# Nanobody design against a Dps family protein

The target was a DNA-binding ferritin-like protein (Dps family) from Micromonosporaceae.

Target sequence: MGIQDIVEGKKQWRAHVARVKALPPDYQIVYKEMQKYLFKVGPIDLADGRLLPEIVDFFEEGVASGKGVLELIGKDVAAFCDDLIKDTRTYADVYQESISANPGTAEK

Starting nanobody, numbered sequentially along the chain: QVQLQESGGGLVQAGGSLRLSCAASGSDISNNVVGWYRQAPGKQREFVAISFYEALDYAGSVKGRFTISRDNAKNTVYLQMNSLEPEDTAVYYCNVKDSGQAYWGQGTQVTVSA

A model of the two together, with the target as the first chain:
């Protein structure tokens, strides 16, 4: 990772943070709770840097349609996050699949 | 760079049904906010429906009559339109949002006759 990659990453992150700060306060609170939850779970899609911006895309549409954040996503924020990542592997899942693929399997 | 192609529009009588399809190519859209918008002659483009994972949202005027869905394996978004009314006549556009950028198809005409 070169200096140019670090500079580009900081620009993208600042732009993302600016989008979040432009959301209404209720959306910002829920976004922060979602971010904390997702970082703990560690889905591989989070590492792509795409999941959080897409959540903001969805929130921006909810704002544009005049909805409150819980009206948009429901009252159970953790359930909403679990649904977002239900088909996504975690780093632990990838590791487990790796060791399962090398168990010394007998062939027919 | 996602590219979108709508299909399924046409002429239908009031009370009828149509299903629109939007095939995406160039990028997998499973993790994106996708939606349908429409524009009637002389009017601004207006929101119809969006989908983001299991979350759905609809314009009040179509709620209960239209259903957005997707088939991620086919990289395709659908709009099932039931109980069509002449006021639903418009060009329907598929939309994908990617980190604040919007990508649009060229649209498909839906005409509902009395």
């Amino acid at each position: 990772m070169g200096i140019q990659d670090i500079v580009e990453g900081k620009k993208q992150w600042r732009a993302h943070v600016a989008r979040v700060k432009a959301l209404p306060p209720d959306y910002q609170i829920v976004y922060k709770e979602m971010q904390k939850y997702l970082f703990k779970v560690g889905p591989i899609d989070l590492a792509d840097g795409r999941l959080l911006p897409e959540i903001v895309d969805f929130f921006e549409e909810g704002v544009a349609s005049g909805k409150g954040v819980l009206e948009l996503i429901g009252k159970d924020v953790a359930a909403f996050c679990d649904d977002l990542i239900k088909d996504t592997r975690t780093y632990a899942d990838v590791y487990q699949e790796s060791i399962s693929a090398n168990p010394g399997t007998a062939e027919k | 760079q996602v590219q979108l192609q709508e299909s399924g529009g046409g002429l239908v009588q009031a009370g009828g049904s149509l299903r629109l399809s939007c095939a995406a190519s160039g990028s997998d859209i499973s993790n994106n906010v996708v939606g349908w918008y429409r524009q009637a002659p002389g009017k601004q483009r207006e929101f119809v429906a969006i989908s983001f994972y299991e979350a759905l949202d609809y314009a009040g005027s179509v709620k209960g009559r239209f259903t957005i869905s997707r088939d991620n394996a086919k990289n395709t978004v659908y709009l099932q339109m039931n109980s069509l009314e002449p006021e639903d006549t418009a060009v329907y556009y598929c939309n994908v949002k990617d980190s604040g950028q919007a990508y649009w198809g060229q649209g498909t005409q839906v005409t509902v006759s009395a």

All structures and binding outcomes here were computed, not measured.

## Candidate 1: Y53L/S99H

The binder's Tyr53, in CDR2, rested against target Leu84, while the backbone of Ser99, in CDR3, hydrogen-bonded to target Glu54 and Asp57. Compared with the starting baseline, the variant's predicted binding was worse, and it was dropped.

Leu53 still reached Leu84, but His99 lay against target Arg50 and Pro53 without those backbone bonds. Losing them may have hurt, although neither replacement was tested alone.

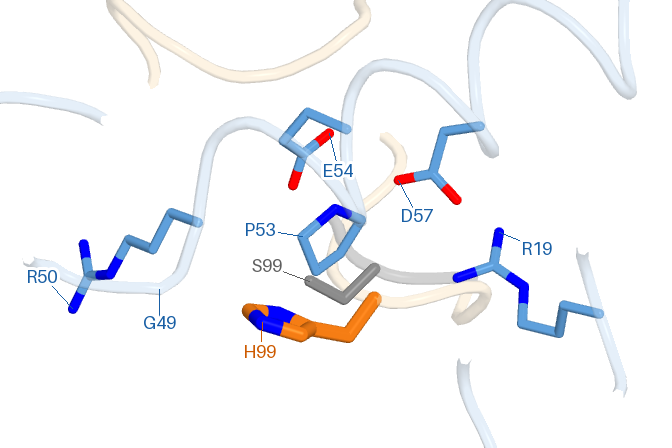
S99H near target Arg50, Pro53, Glu54 and Asp57, with the old side chain gray, the new one orange and target residues blue. In every panel, a dashed line is a polar contact in that particular model; some don't hold up in repeat predictions, and the text doesn't count them.

## Candidate 2: D57Q

The binder's Asp57, in CDR2, hydrogen-bonded to target Ser65 and formed a salt bridge with Lys67. D57Q was predicted to make a tighter binder and became the baseline.

Gln57 lay against target Phe58 and Leu72, hydrogen-bonding to Lys67 and the Leu72 backbone. A longer, neutral side chain probably suited this partly hydrophobic spot well enough to outweigh the lost salt bridge.

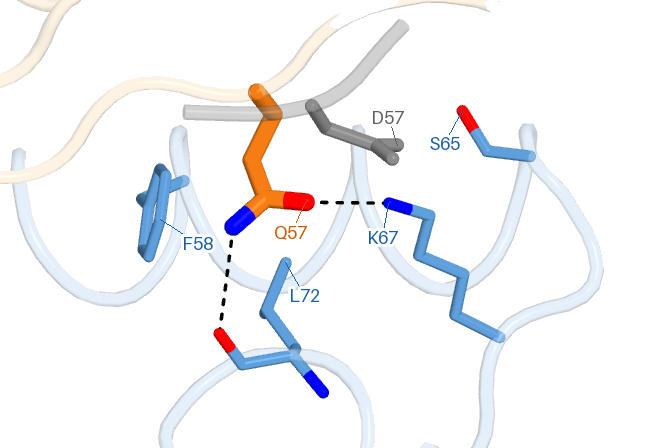
D57Q with target Phe58, Ser65, Lys67 and Leu72.

## Candidate 3: F52Y

The binder's Phe52, in CDR2, nestled among target Glu54, Ile55, Phe58 and Leu84. F52Y severely impaired predicted binding and was discarded.

The variant could not be placed reliably on the target. Tyrosine adds only a hydroxyl, so this largely nonpolar site may have lacked room or a hydrogen-bonding partner for it.

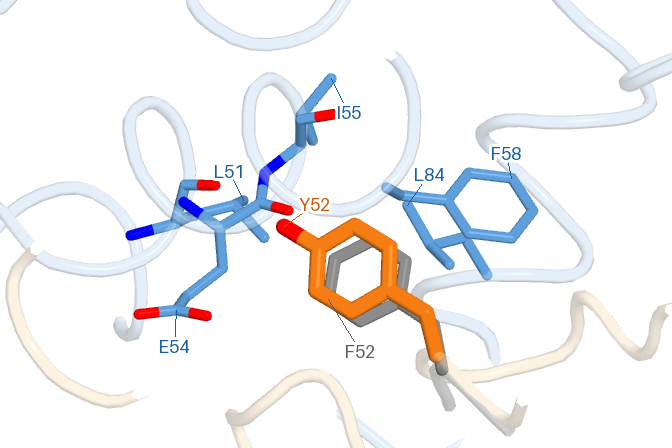
F52Y laid onto the earlier design's pose, with target Leu51, Glu54, Ile55, Phe58 and Leu84.

## Candidate 4: I50N/Y53F

In CDR2, Ile50 touched target Phe58 and Glu61, while Tyr53 now touched target Leu51 and Leu84 and hydrogen-bonded to Asp45. The double variant was a stronger binder than the baseline in the prediction, so both replacements were kept.

Asn50 retained contact with Phe58, and Phe53 with Leu84. The binder's Gln57 traded its bond to the target's Leu72 backbone for bonds to the Phe58 and Gly62 backbones, and binder Lys97 lost its salt bridge to Glu61. The interface may have settled into a better fit, but neither replacement could be credited individually.

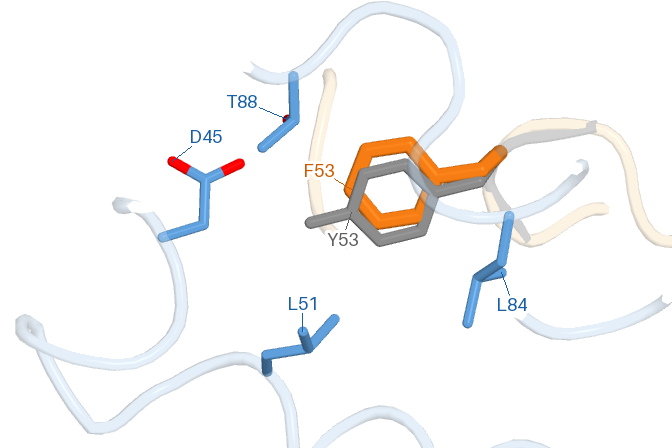
Y53F with target Asp45, Leu51, Leu84 and Thr88.

## Candidate 5: N50I/Q57D

The binder's Asn50 touched target Phe58, and Gln57 lay against target Phe58, Glu61 and Leu72 while bonding to the backbone there. With both starting residues restored, the mutant was expected to bind far less avidly than the baseline, which stayed unchanged.

Binder Asp57 regained its salt bridge to target Lys67, as did binder Lys97 with target Glu61, but Gln57's backbone partners were lost. This fitted the preference for glutamine in candidate 2, though Ile50 may also have contributed.

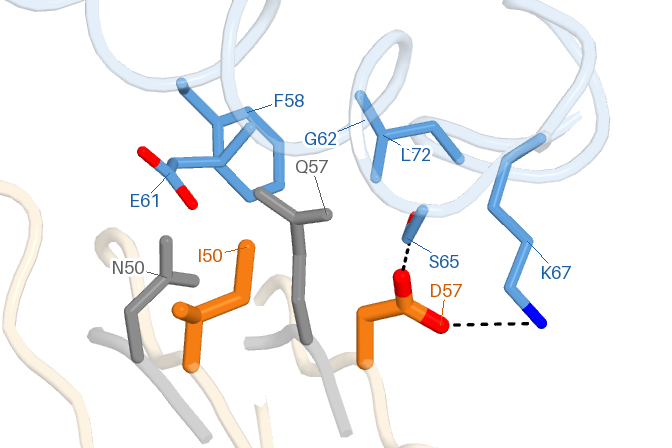
Q57D and N50I with target Phe58, Glu61, Gly62, Ser65, Lys67 and Leu72.

## Candidate 6: N32G

The binder's Asn32, in CDR1, only grazed target Arg50 and Glu54. Against the baseline, N32G was judged far worse in predicted binding and was set aside.

No dependable binding orientation emerged. Such light contacts did not explain the loss; glycine may have loosened the loop leading into binder Val33.

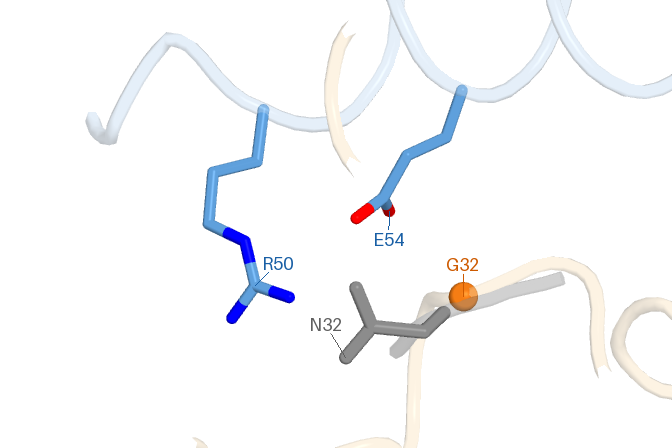
N32G with target Arg50 and Glu54.

## Candidate 7: F52Y

In the current baseline, binder Phe52 still sat among target Glu54, Ile55, Phe58 and Leu84. F52Y was again predicted to make a much looser binder and was not kept.

Its placement remained uncertain. The neighboring replacements at 50 and 53 apparently had not made the hydroxyl any easier to accommodate.

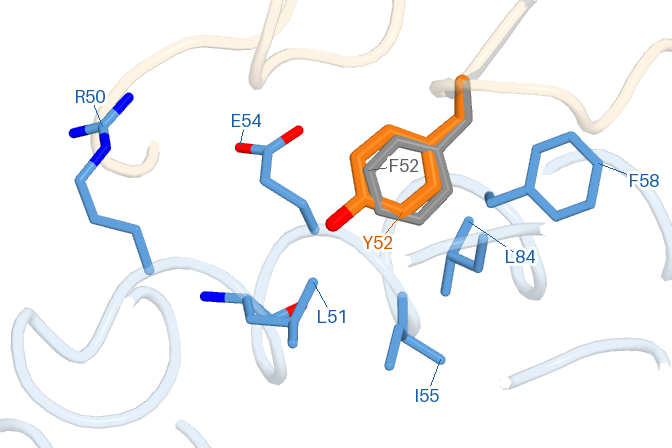
F52Y overlaid on the earlier design's pose, with target Arg50, Leu51, Glu54, Ile55, Phe58 and Leu84.

## Candidate 8: D98N

The binder's Asp98, in CDR3, sat close to target Glu54, another negative charge. D98N improved predicted binding and became the baseline.

Asn98 merely brushed target Asp57. Elsewhere, binder Lys97 recovered its salt bridge to target Glu61, and binder Gln57 bonded to target Lys67. The likely benefit was relief of repulsion, since asparagine keeps nearly the same shape without the charge.

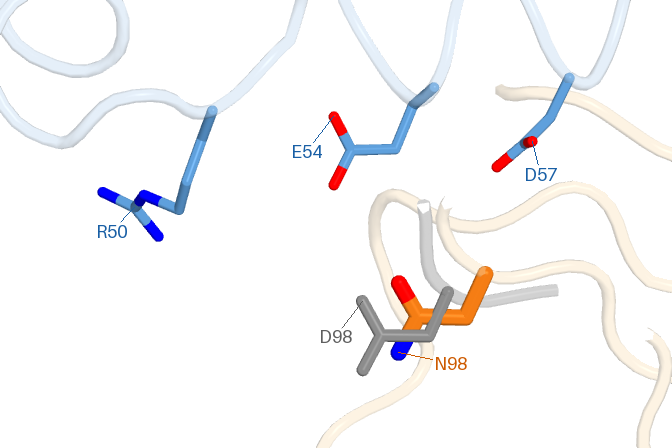
D98N with target Arg50, Glu54 and Asp57.

## Candidate 9: F52E/S99G

The binder's Phe52 contacted target Glu54, Ile55, Phe58, Phe80 and Leu84, and the Ser99 backbone bonded to target Asp57. This variant was modelled as a much weaker binder than the baseline and was discarded.

The prediction gave no trustworthy complex. Glutamate would bring a charge into a greasy site beside an acidic residue, while glycine could loosen CDR3. Their effects could not be separated.

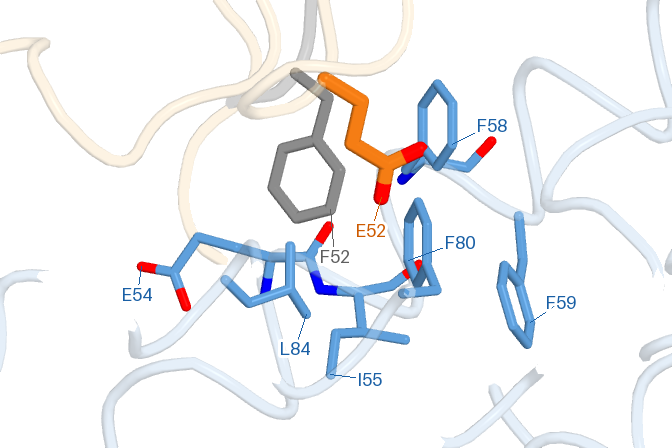
F52E laid onto the earlier design's pose, with target Glu54, Ile55, Phe58, Phe59, Phe80 and Leu84.

## Candidate 10: V33R

The binder's Val33, in CDR1, fitted against target Asp57 and Phe58. The V33R mutant was expected to bind far less avidly, so valine stayed.

No convincing arrangement on the target was found. Although nearby acids might seem to invite arginine, it was probably too long for a space suited to compact valine.

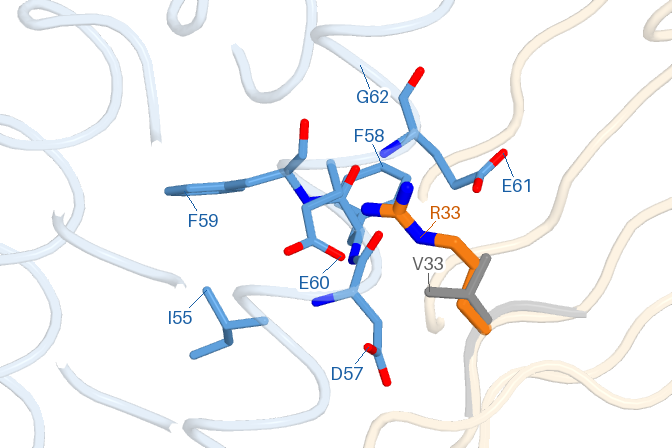
V33R overlaid on the earlier design's pose, with target Ile55, Asp57, Phe58, Glu60 and Glu61.

## Candidate 11: N31L

The binder's Asn31, in CDR1, made only glancing contact with target Asp45, Arg50 and Glu54. Predicted binding for N31L was judged about equivalent to the baseline, which was retained.

Leu31 leaned against target Leu46 and Arg50, and new hydrogen bonds appeared elsewhere, without a net gain. This position probably lay at a tolerant edge of the interface.

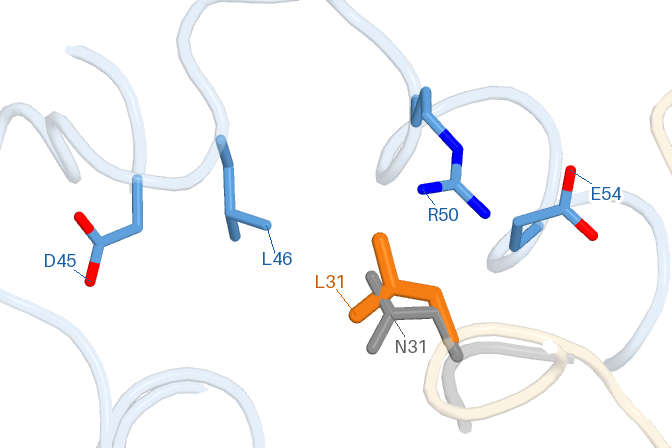
N31L with target Asp45, Leu46, Arg50 and Glu54.

## Candidate 12: N50D

The binder's Asn50 now just skimmed target Phe58 and Glu61. N50D was predicted to make a looser binder and was dropped.

Asp50 placed a negative charge beside Glu61, probably creating the kind of repulsion that D98N had removed elsewhere.

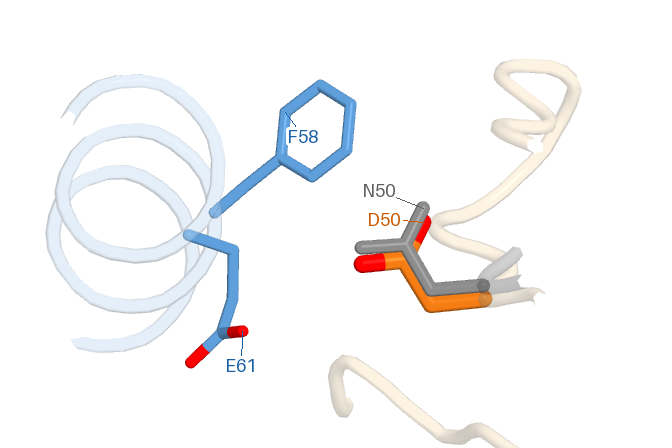
N50D with target Phe58 and Glu61.

## Candidate 13: F52A

The binder's Phe52 lay against target Glu54 and the hydrophobic cluster of Ile55, Phe58, Phe80 and Leu84. F52A sharply impaired predicted binding and was not carried forward.

The complex could not be modelled with confidence. Alanine presumably left the site unfilled. Together with the tyrosine and glutamate variants, this suggested a need for both bulk and a nonpolar side chain.

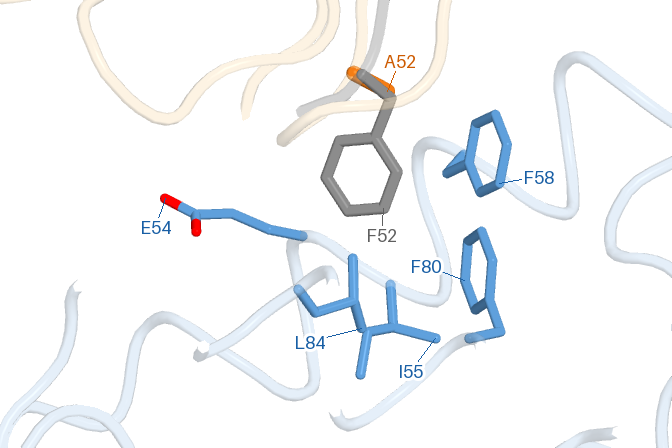
F52A with target Glu54, Ile55, Phe58, Phe80 and Leu84.

## Candidate 14: A55G

The binder's Ala55, in CDR2, set its methyl group against target Phe58. A55G was a much weaker binder in the prediction, so alanine stayed.

Gly55 hardly reached target Phe58 or Phe80, and binder Gln57 lost its bond to target Lys67. The methyl probably both filled a small gap and steadied the loop.

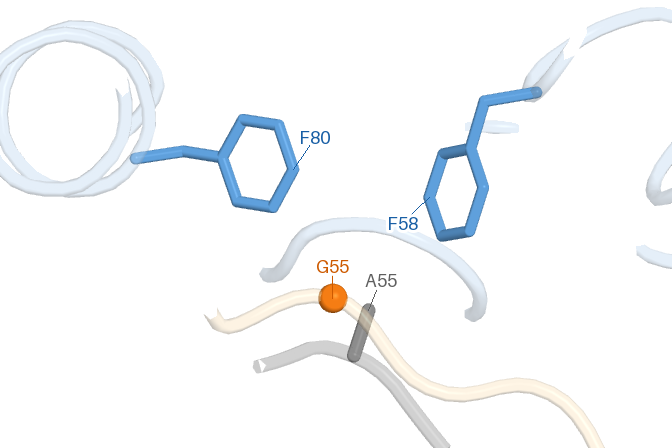
A55G with target Phe58 and Phe80.

## Candidate 15: G100A

The backbone of binder Gly100, in CDR3, hydrogen-bonded to target Asp57. The G100A mutant was expected to bind less avidly than the baseline and was set aside.

Ala100 kept that bond and touched target Arg19. Farther away, however, the binder lost contacts from Phe52 to target Phe80, Glu54 to target Lys86, and Gln57 to target Lys67. The added methyl may have nudged CDR2 out of position.

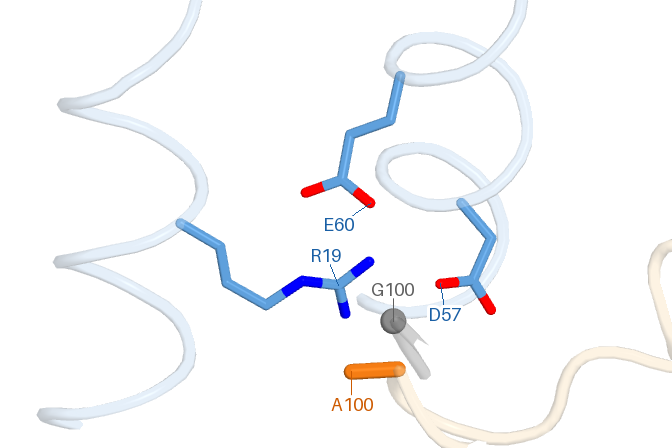
G100A with target Arg19, Asp57 and Glu60.

## Candidate 16: E54S/K97R

The binder's Glu54, in CDR2, touched target Asp83 and formed a salt bridge with Lys86. Its Lys97, in CDR3, touched target Asp57 and paired with Glu61. The variant's predicted binding was judged about the same as the baseline's, and neither replacement was adopted.

Ser54 hydrogen-bonded to Asp83, perhaps offsetting the lost salt bridge, while Arg97 preserved lysine's contacts. Both positions seemed adaptable, though opposing effects could have cancelled.

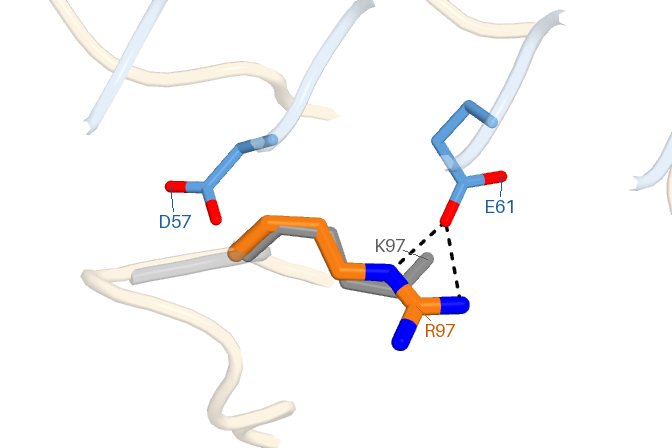
K97R with target Asp57 and Glu61.

## Candidate 17: V33K

The binder's Val33 still rested against target Asp57 and Phe58. V33K was predicted to make a far looser binder and was discarded.

As with arginine, no reliable placement emerged. A long, charged side chain probably could not replace valine's snug nonpolar fit.

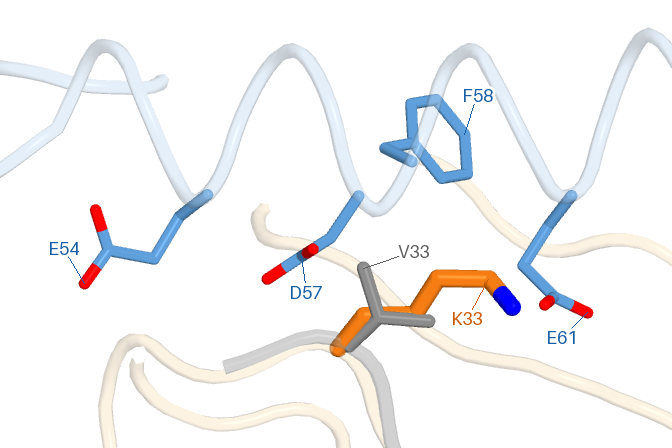
V33K laid onto the earlier design's pose, with target Glu54, Asp57, Phe58 and Glu61.

## The final design and what the target favored

The best design was candidate 8, carrying I50N/Y53F/D57Q/D98N. Its interface was confidently modelled, and its predicted binding was far better than the start's.

Final sequence: QVQLQESGGGLVQAGGSLRLSCAASGSDISNNVVGWYRQAPGKQREFVANSFFEALQYAGSVKGRFTISRDNAKNTVYLQMNSLEPEDTAVYYCNVKNSGQAYWGQGTQVTVSA

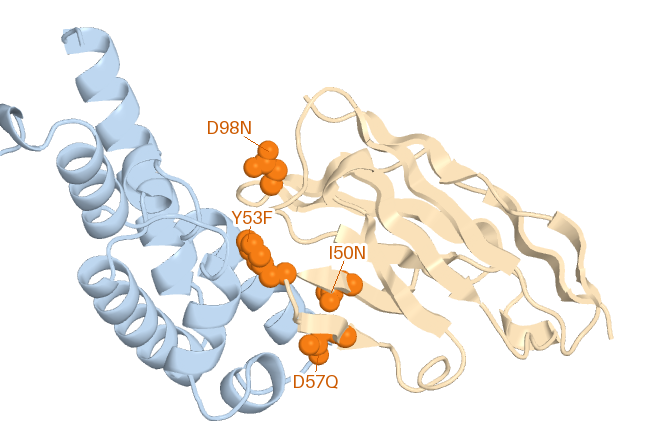
The final complex, with the target pale blue, the binder pale orange and side chains that differ from the start as orange spheres.

The predictions favored a closely fitted hydrophobic center around target Phe58. The binder's Phe52 filled the site lined by target Ile55, Phe58, Phe80 and Leu84, supported by small, nonpolar Val33 and Ala55. Binder Phe53 covered target Leu51 and Leu84, although its own contribution was never isolated.

Around that center, they favored neutral amides on the binder: Gln57 near target Leu72 and Lys67, Asn98 near target Glu54 and Asp57, and Asn50 rather than aspartate near target Glu61. Lysine or arginine at binder position 97 paired with Glu61, and the backbones of binder Ser99 and Gly100 held target Asp57. Binder positions 31 and 54 appeared more forgiving.

The predictions argued against polar or small replacements for binder Phe52, long basic residues at 33, aspartate at 50, 57 or 98, glycine at 32 or 55, and even an added methyl at 100.